# Fitting an antibody Fv to the active-site face of thioredoxin

The active-site face of thioredoxin, a small redox protein, poses a mixed chemical problem. An exposed tryptophan and a nonpolar patch lie beside loops whose backbone groups need hydrogen-bond partners, so a binder has to cover greasy surface without stranding polar atoms.

Target: MKPVNVTDANFQAEVLNSDLPVLVDFWAAWCGPCRMMGPVIDEIAGEYEGKLKVCKMNVDENPNTPTKYGIMSIPTLILFKDGAPVKKLIGFRPKNDIIAELGI

Starting Fv: VH: EVQLVESGGGLVKPGGSLRLSCAASGFTFKDVGMHWVRQTPEKRLEWVATITPSSGRTYFPDSVKGRFTISRDNAKNSLYLQMNSLRAEDTAVYYCARHAEIDDDPYGSGIDVWGQGTTVTVSS VL: DIVMTQTPLSLSVTPGQPASISCKSSQRLPSYKGITFLNWYLQKPGQSPQLLIYYASNRFSGVPDRFSGSGSGTDFTLKISRVEAEDVGVYYCMQSTNTLLTFGGGTKVEIK

A model of the two together, with the target as the first chain:
Amino acid sequence: MKPVNVTDANFQAEVLNSDLPVLVDFWAAWCGPCRMMGPVIDEIAGEYEGKLKVCKMNVDENPNTPTKYGIMSIPTLILFKDGAPVKKLIGFRPKNDIIAELGI
Amino acid sequence: EVQLVESGGGLVKPGGSLRLSCAASGFTFKDVGMHWVRQTPEKRLEWVATITPSSGRTYFPDSVKGRFTISRDNAKNSLYLQMNSLRAEDTAVYYCARHAEIDDDPYGSGIDVWGQGTTVTVSS
Amino acid sequence: DIVMTQTPLSLSVTPGQPASISCKSSQRLPSYKGITFLNWYLQKPGQSPQLLIYYASNRFSGVPDRFSGSGSGTDFTLKISRVEAEDVGVYYCMQSTNTLLTFGGGTKVEIK
């Protein structure tokens, strides 16, 4: 399963209204650590199919949601449960660190 | 060759404002993220602002957030730093800096080119 | 924020002798596929900083092979195998694992 690309327009439906916990990767193409984390996020999406919904949001193309959730640095991961942010990780991490820090 | 030339520094009293400019040449400015970094009199380097290539996002440390604004004009190959509510601790040499575009490097991160710097002195 | 601590604060080196500069981070800088987002810069007297090393160990174009970077986790080292007069200046490490860049406090290298 591939990560779902989300935008300011569909964030409510794809993330906040999801029946599953949602991991959102806030990234941008110019950001080297963000590009390095992309494949790591892809692996998590495949491994956690049915347990965790994985989304990606390009912050250069979508200004409103990152501002609303206080994204002050990228890459940033936010775990959402029941429409609310519950965990925030700032900076690049390999897969096992993400799993451990999010408790997933 | 890549060149970054800062201007606009000077002496200003606490509470004052200054606007710094940076003229860029030798690369496709609109495709590259840009930074401002300052060097204090104690020779410490402190990052103060980042702007994405399209101006879609800006980033600041807590020390300057709400007081400094970064902007760019891609048609003029120019980067700007608006500094408001200046304090003595903002005294520094301010460098314009290019987000790293190292050839054969798929992940470019940090800074590869620095400008010459412009001096800002905040003193009563 | 990730705090970067450099030691020593200054070095006085006899020409032709080695020098070693330490940079320690307040938290682990993760690596992936051999890449750690840690750079070294040299600021020569009267000049702006210039990139020496990226990814902890990769020399930037035109940097002599007497410069080498190493380390992982929290501990990083820049070595100059034989210090020359042109190597005088202040050396800084910097981490860029995210867009909140932080620098070490600097290490001044002088010739005695």
């Amino acid at each position: 399963m591939k990560p779902v690309n989300v935008t300011d327009a569909n964030f409510q439906a794809e993330v906040l209204n999801s029946d599953l916990p949602v991991l959102v990767d806030f990234w941008a193409a110019w950001c080297g650590p963000c590009r390095m984390m992309g494949p790591v996020i892809d692996e998590i999406a495949g491994e956690y199919e049915g347990k965790l919904k994985v989304c990606k949001m390009n912050v250069d193309e979508n200004p409103n949601t990152p501002t609303k959730y206080g994204i002050m640095s990228i890459p940033t991961l936010i775990l959402f449960k029941d429409g609310a942010p519950v965990k925030k990780l700032i900076g690049f991490r390999p897969k096992n660190d993400i799993i451990a820090e999010l408790g997933i | 060759e890549v060149q970054l030339v800062e201007s606009g520094g000077g002496l200003v009293k606490p509470g004052g404002s200054l606007r710094l400019s940076c003229a860029a040449s030798g690369f496709t400015f609109k495709d590259v993220g840009m930074h401002w970094v300052r060097q204090t009199p104690e020779k410490r380097l402190e990052w103060v602002a980042t702007i994405t290539p399209s101006s879609g996002r800006t980033y600041f440390p807590d020390s300057v957030k709400g007081r400094f604004t970064i902007s760019r004009d891609n048609a003029k190959n120019s980067l700007y730093l608006q500094m408001n509510s200046l304090r003595a601790e903002d005294t520094a040499v301010y460098y314009c800096a290019r987000h790293a575009e190292i050839d054969d490097d798929p992940y470019g991160s940090g800074i590869d080119v620095w400008g010459q710097g412009t001096t800002v002195t905040v003193s009563s | 924020d990730i705090v970067m601590t450099q030691t020593p604060l200054s070095l006085s080196v006899t020409p032709g002798q080695p020098a070693s500069i330490s940079c320690k981070s307040s938290q682990r800088l993760p690596s992936y596929k051999g890449i750690t987002f840690l750079n070294w810069y040299l600021q020569k007297p009267g000049q702006s900083p210039q990139l020496l090393i990226y990814y902890a160990s990769n020399r930037f174009s035109g940097v002599p092979d007497r410069f080498s970077g190493s380390g992982s986790g929290t501990d990083f080292t820049l070595k100059i195998s034989r210090v020359e007069a042109e190597d005088v200046g202040v050396y800084y490490c910097m981490q860029s694992t995210n867009t909140l860049l932080t620098f070490g406090g600097g290490t001044k290298v002088e010739i005695k």

All structures and outcomes here were computed rather than measured, with each swap judged by how a structure prediction model scored the interface. Binder residues are marked HC (heavy chain) or LC (light chain) and numbered sequentially along each chain; unmarked residues are thioredoxin's. Each variant was made from the best design so far, called the baseline.

In the starting model, the heavy chain surrounded Trp30, CDR-L1 covered Met36 and Phe92, and CDR-L3 hydrogen-bonded to the backbone of Ile74 and Phe92.

## The heavy-chain loops and CDR-L3

The first variant was HC Pro106→Asn + HC Tyr107→Ala + LC Asn98→Ser. The proline's backbone had bonded to Arg35, the tyrosine had lain against Gly32, Arg35 and Met36, and the asparagine had only grazed the Ser73 and Ile90 loops. Predicted affinity was lower. HC Ala107 reached only Arg35, HC Asn106 had no lasting contact, and LC Ser98 stayed marginal. Lost aromatic cover may have contributed.

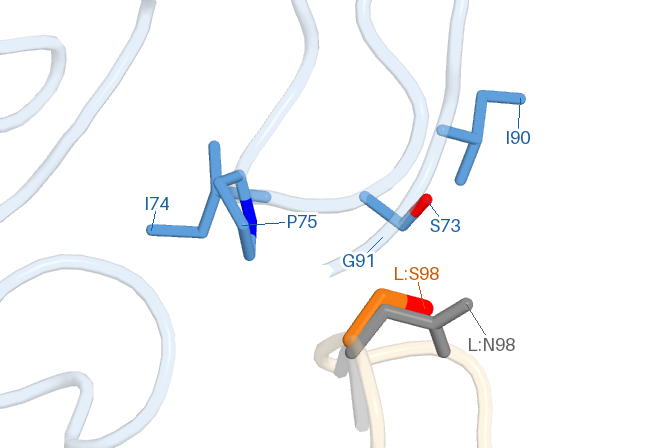
LC Asn98→Ser near Ser73 and Ile90, with the old side chain gray, the new one orange and target residues blue. Throughout, dashed lines are the polar contacts of just the one model drawn; some don't hold up in repeat predictions, and the text doesn't count them.

In HC Gly33→Glu + HC Tyr59→Phe + LC Asn98→Asp, only the tyrosine had been firmly engaged, against Trp30 and Met72 through Ile74. This variant came out far behind in the prediction. HC Glu33 reached Trp30 and LC Asp98 bonded to Ser73, but HC Phe59 lost Ile74, and HC Thr50 and HC His99 let go of Trp30. A carboxylate beside the indole may have unsettled its surroundings.

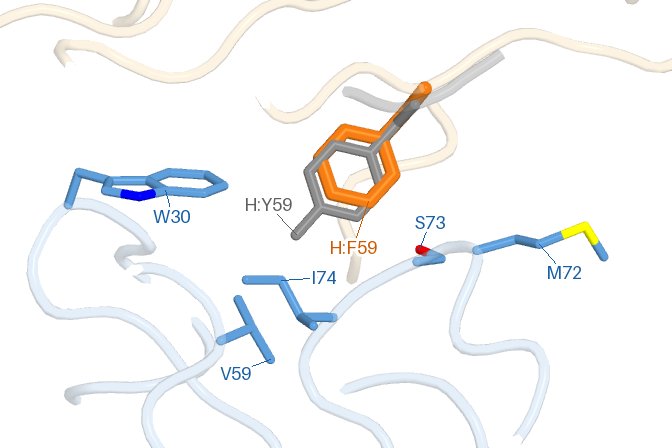
HC Tyr59→Phe beside Trp30, Met72, Ser73 and Ile74.

Next came HC Thr52→Val + HC Gly108→Phe + LC Asn98→Gln. The threonine had touched Trp30 and hydrogen-bonded to Asp60, the glycine had paired with the Gly32 backbone, and the asparagine had made only glancing contacts. The calculation favored this variant, which became the baseline. LC Gln98 and the LC Leu100 backbone now bonded to Ser73, HC Val52 kept Trp30, and HC Phe108 merely brushed Gly32. Glutamine's extra reach plausibly helped, although no swap was isolated.

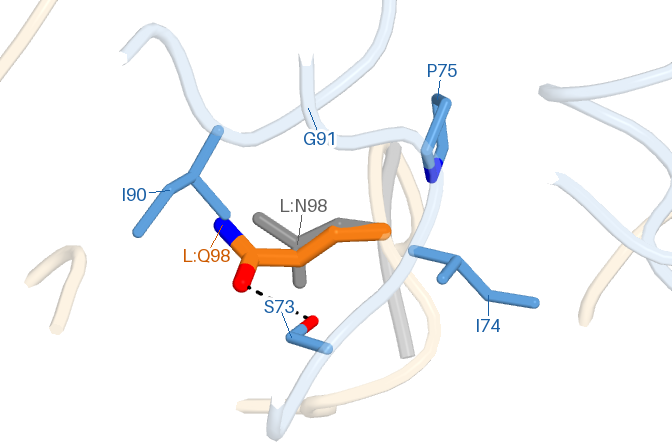
LC Asn98→Gln among Ser73, Ile74, Pro75, Ile90 and Gly91.

HC Pro106→Asp changed a CDR-H3 residue that by then only skimmed Gly32 and Arg35. It was predicted to be neutral and was not kept. The aspartate bonded to Arg35 through its backbone, with no salt bridge, so its charge apparently added little.

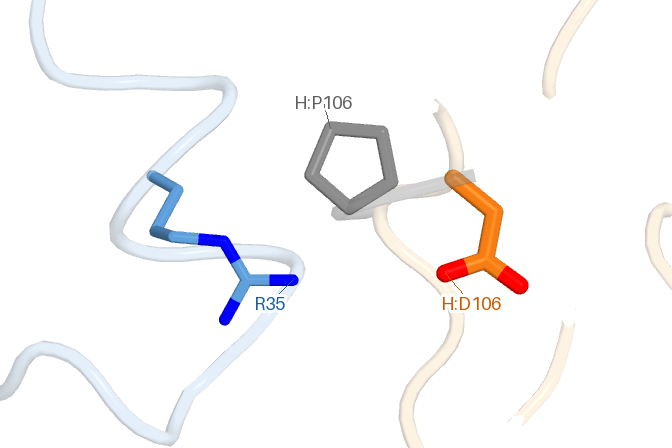
HC Pro106→Asp next to Arg35.

## CDR-L3 along Ser73 and Ile74

LC Phe37→Arg + LC Thr99→Val replaced a ring lying on Pro33, Met36 and Phe92, and a threonine that touched Trp30 and bonded to Ser73 and Ile74 through both backbone and hydroxyl. The pair was inferior by the score. LC Arg37 retained only Pro33, while LC Val99 kept the packing and backbone bonds. Valine matches threonine's shape but lacks its hydroxyl; either that loss or a charge on the nonpolar patch could explain the decline.

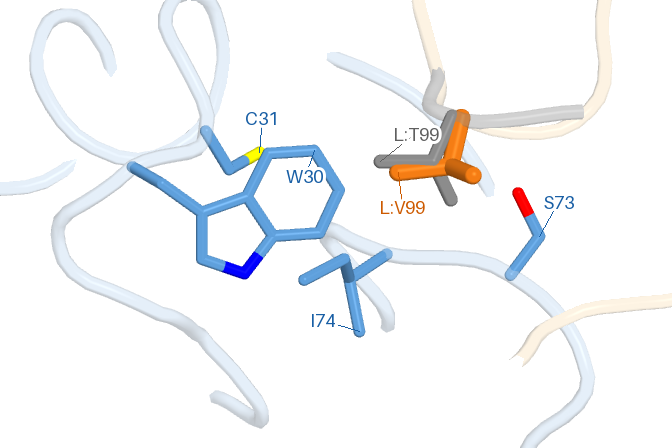
LC Thr99→Val with Trp30, Cys31, Ser73 and Ile74.

HC Tyr107→Asp + LC Gln98→Asp + LC Thr99→Ile altered the tyrosine over Arg35 and Met36, the glutamine bonded to Ser73, and the same threonine. Predicted affinity was much lower. HC Asp107 formed a salt bridge with Arg35 but left Met36, LC Asp98 still bonded to Ser73, and LC Ile99 kept backbone bonding only to Ile74. The ion pair, probably weakened by surrounding water, seemingly could not offset the losses.

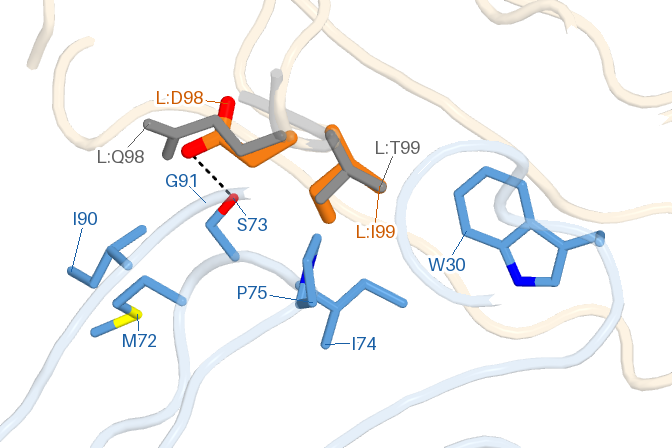
LC Gln98→Asp + LC Thr99→Ile near Trp30, Ser73, Ile74 and Ile90.

With LC Gln98→Trp + LC Thr99→Gln, both residues holding the Ser73–Ile74 stretch were enlarged. The calculation strongly disfavored the result. The model could not place the Fv reliably, so no contacts could be read, and crowding remained a guess.

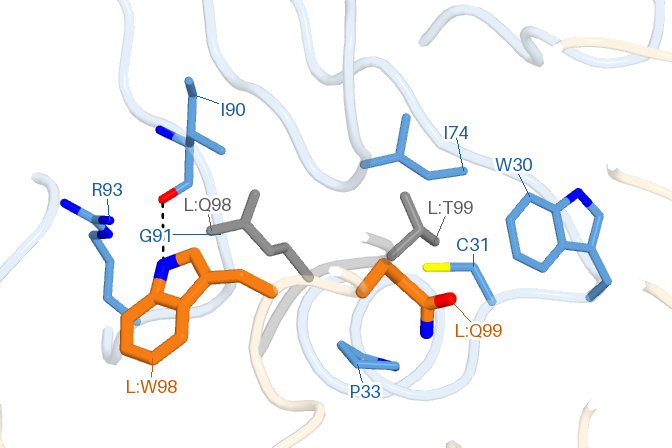
LC Gln98→Trp + LC Thr99→Gln with Trp30, Ile74, Ile90 and Arg93.

HC Tyr107→Ser + LC Gln98→Tyr + LC Thr99→His removed the ring over Arg35 and Met36 and put rings at the positions bonded to Ser73 and Ile74. It fell far behind in the prediction, again without a dependable binding geometry. Bulk in CDR-L3 was a possible cause, inseparable from the lost tyrosine.

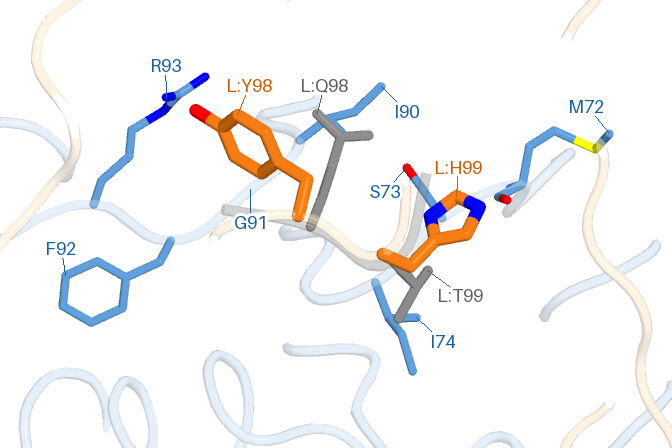
LC Gln98→Tyr + LC Thr99→His with Ser73, Ile74, Ile90 and Phe92.

## Around Phe92 and Met36

HC Pro106→Glu + LC Thr97→Leu changed the proline skimming Gly32 and Arg35 and a threonine that met Phe92 only backbone to backbone. Predicted affinity was higher, and both swaps entered the baseline. LC Leu97 kept that hydrogen bond and added side-chain contact with Gly91 and Phe92, while the HC Glu106 backbone bonded to Arg35. Nearby, LC Thr99 gained Cys31. Leucine plausibly suited this nonpolar surface, though its share of the gain was not isolated.

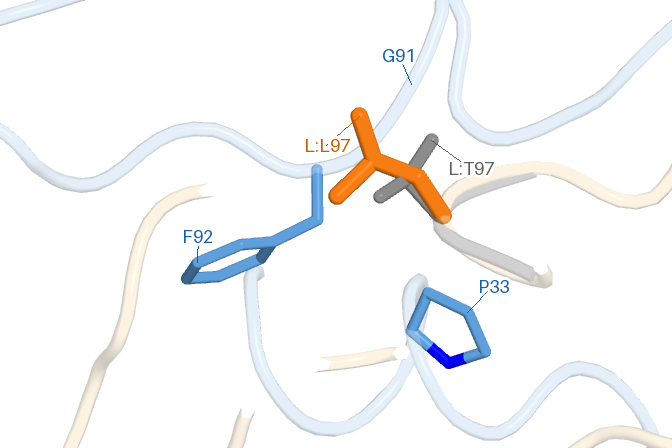
LC Thr97→Leu beside Pro33, Gly91 and Phe92.

LC Leu97→Thr + LC Gln98→Asn restored the starting residues where leucine covered Gly91 and Phe92 and glutamine spanned Ser73 and Ile90. By the score, this was far inferior. LC Thr97 kept only its backbone bond. LC Asn98 touched Ile90 and Gly91, but its position no longer bonded to Ser73, nor did LC Leu100. The shorter side chains probably loosened the hold on both target loops.

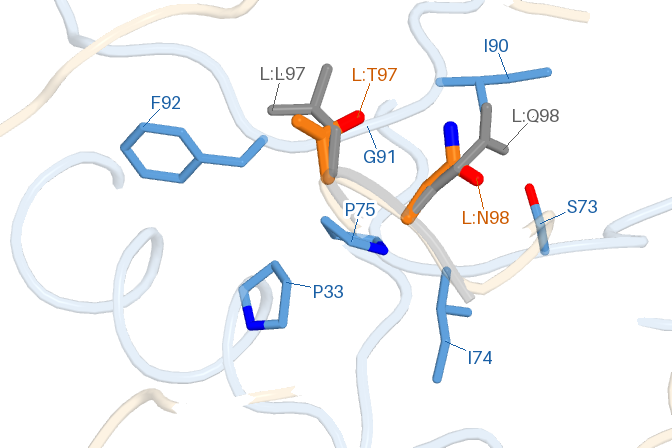
LC Leu97→Thr + LC Gln98→Asn near Ser73, Ile90, Gly91 and Phe92.

HC Ser55→Lys + HC Tyr107→Asn + LC Phe37→Met involved a serine against Asp60 and the rings that shared Met36, which also reached Arg35 and Phe92 respectively. The combination was predicted to be deleterious. HC Lys55 found no steady partner despite the nearby acid, HC Asn107 lost Arg35, and LC Met37 lost Phe92. The replacements likely covered this surface less well than flat rings had.

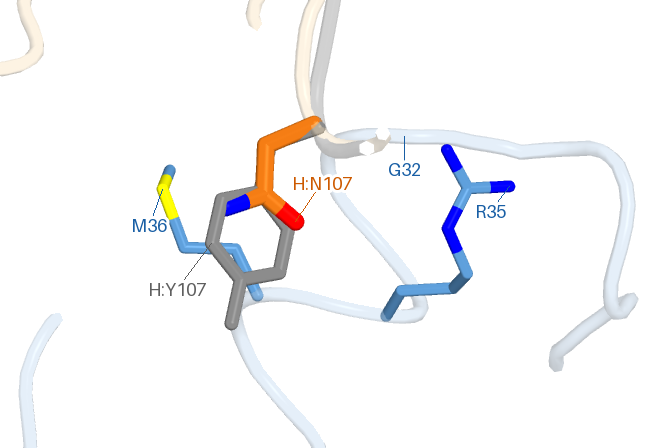
HC Tyr107→Asn by Gly32, Arg35 and Met36.

## The heavy chain around Trp30

HC Val52→Asn + HC His99→Met replaced residues that both touched Trp30, the valine also meeting Asp60. Predicted affinity was essentially unchanged, and the baseline stood. Both new residues stayed on Trp30, and HC Asn52 hydrogen-bonded to Asp60. An exposed bond may gain little over the bonds to water that it replaces.

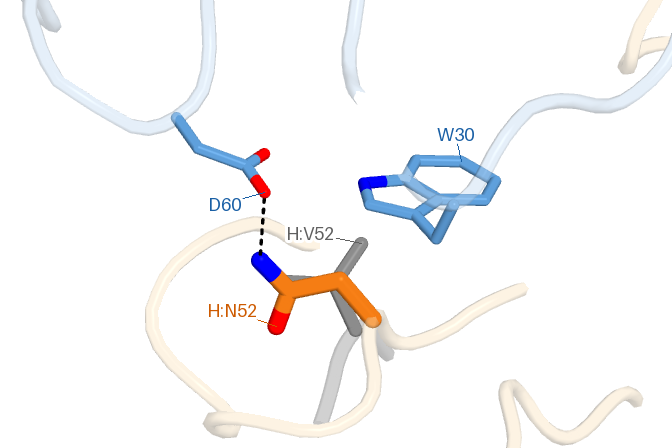
HC Val52→Asn with Trp30 and Asp60.

HC Gly33→Val added a side chain at a CDR-H1 position with no stable target contact. It came out ahead in the prediction and was carried forward. The valine settled against Trp30, with no contacts changed elsewhere. A small nonpolar group probably filled a gap beside the indole, without the cost of burying a charge that glutamate may have incurred there.

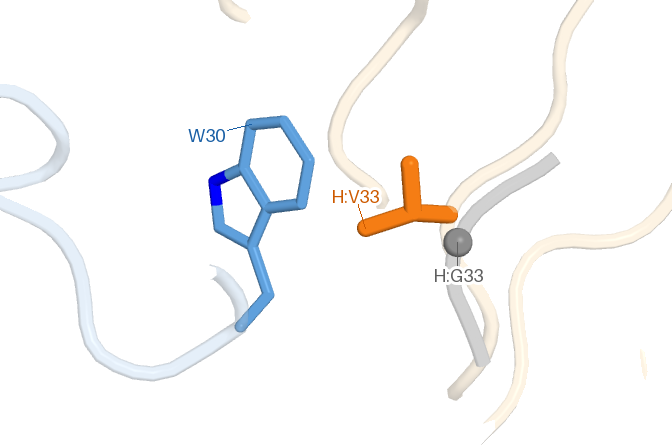
HC Gly33→Val next to Trp30.

## The light chain around Ile90 and Phe92

LC Gln98→Arg exchanged the side chain that bonded to Ser73 and leaned on Ile90. The calculation disfavored it. Arginine lay along Ile90 and Gly91 without bonding to Ser73, although LC Thr99 gained a bond there. A neutral amide of glutamine's length appeared to fit between these loops better.

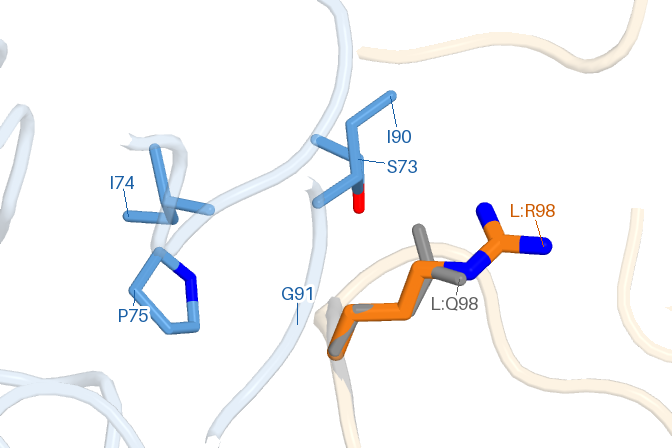
LC Gln98→Arg among Ser73, Ile74, Pro75, Ile90 and Gly91.

In LC Gln27→Lys + LC Phe37→Ile + LC Leu97→Trp, the glutamine had scarcely reached Ile90 and Arg93, the phenylalanine had covered Pro33, Met36 and Phe92, and the leucine had sat on Gly91 and Phe92. The set was predicted to be strongly deleterious. No trustworthy arrangement of the complex emerged, so contacts could not explain the drop.

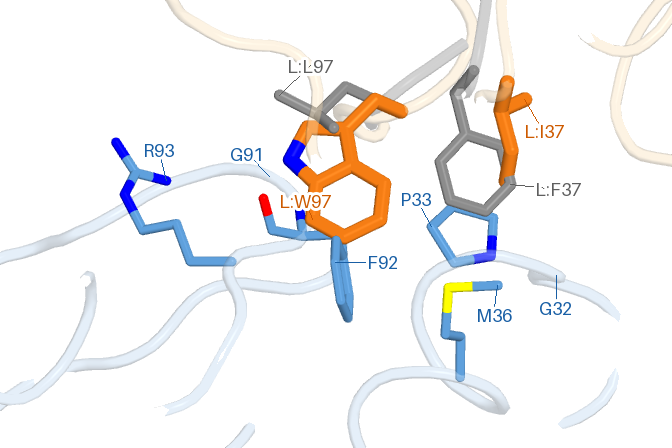
LC Phe37→Ile + LC Leu97→Trp, overlaid on the baseline's pose, near Pro33, Met36 and Phe92.

LC Leu97→Gln + LC Thr99→Trp changed the leucine on Gly91 and Phe92 and the threonine nestled against Trp30, Cys31 and Ile74. Predicted affinity was lower. LC Gln97 kept the packing and added a bond to the Phe92 backbone. LC Trp99 preserved its backbone bonds but rested only on Trp30, and LC Gln98 lost its Ser73 bond. The large ring may have fitted poorly in threonine's niche.

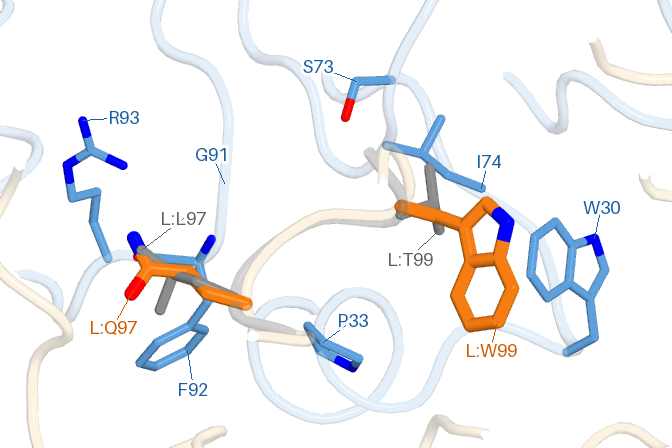
LC Leu97→Gln + LC Thr99→Trp with Trp30, Ser73, Ile74 and Phe92.

LC Tyr32→Phe + LC Ile35→Leu + LC Leu97→Phe altered a tyrosine spanning Met36, Val40, Phe92 and Pro94, an isoleucine on Met36, and the leucine on Gly91 and Phe92. The variant was far inferior by the score. Most contacts survived, although LC Phe32 lost Pro94 and HC His99 lost its bond to the Trp30 backbone. These modest changes did not explain so large a decline.

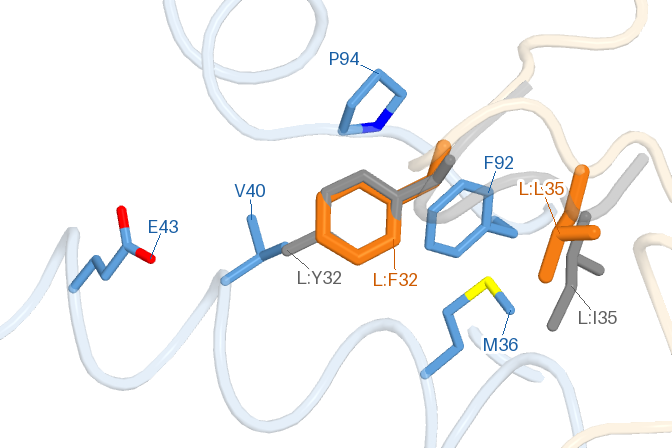
LC Tyr32→Phe + LC Ile35→Leu near Met36, Val40, Glu43, Phe92 and Pro94.

## The whole interface

The best design carried HC Gly33→Val + HC Thr52→Val + HC Pro106→Glu + HC Gly108→Phe + LC Thr97→Leu + LC Asn98→Gln. It came out far ahead of the starting Fv in the prediction, with a confidently modelled interface.

Final Fv: VH: EVQLVESGGGLVKPGGSLRLSCAASGFTFKDVVMHWVRQTPEKRLEWVATIVPSSGRTYFPDSVKGRFTISRDNAKNSLYLQMNSLRAEDTAVYYCARHAEIDDDEYFSGIDVWGQGTTVTVSS VL: DIVMTQTPLSLSVTPGQPASISCKSSQRLPSYKGITFLNWYLQKPGQSPQLLIYYASNRFSGVPDRFSGSGSGTDFTLKISRVEAEDVGVYYCMQSLQTLLTFGGGTKVEIK

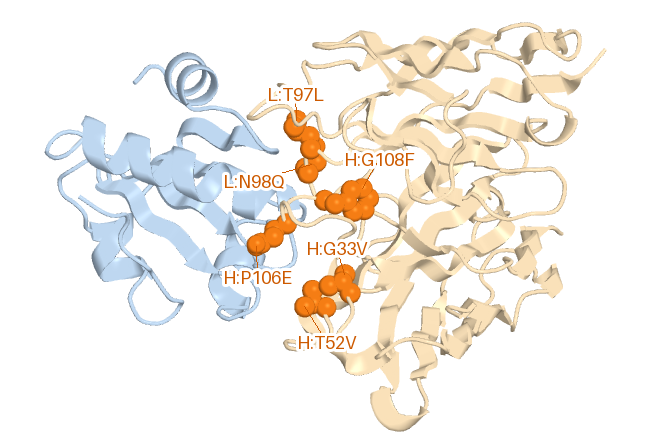
The final complex, with thioredoxin pale blue, the Fv pale orange and side chains that differ from the start as orange spheres.

The predictions favored a CDR-L3 that paired with thioredoxin's exposed backbone and carried closely fitted side chains: an aliphatic LC Leu97 on Gly91 and Phe92, a neutral LC Gln98 reaching Ser73, and a small, hydroxyl-bearing LC Thr99 at Ile74. Around Trp30 they favored nonpolar enclosure, most clearly through HC Val33, alongside HC Val52, HC Tyr59 and HC His99. Every baseline also kept aromatic cover on Met36 from HC Tyr107, LC Tyr32 and LC Phe37.

The calculation disfavored every variant that replaced one of those rings or LC Thr99, although each also carried other swaps. It likewise went against variants with a charge or a ring in place of LC Gln98, and gave no clear reward for extra hydrogen bonds at Asp60 or Arg35. Overall, it favored filling nonpolar gaps with modest side chains while preserving the hydrogen bonds to Ser73, Ile74 and Phe92.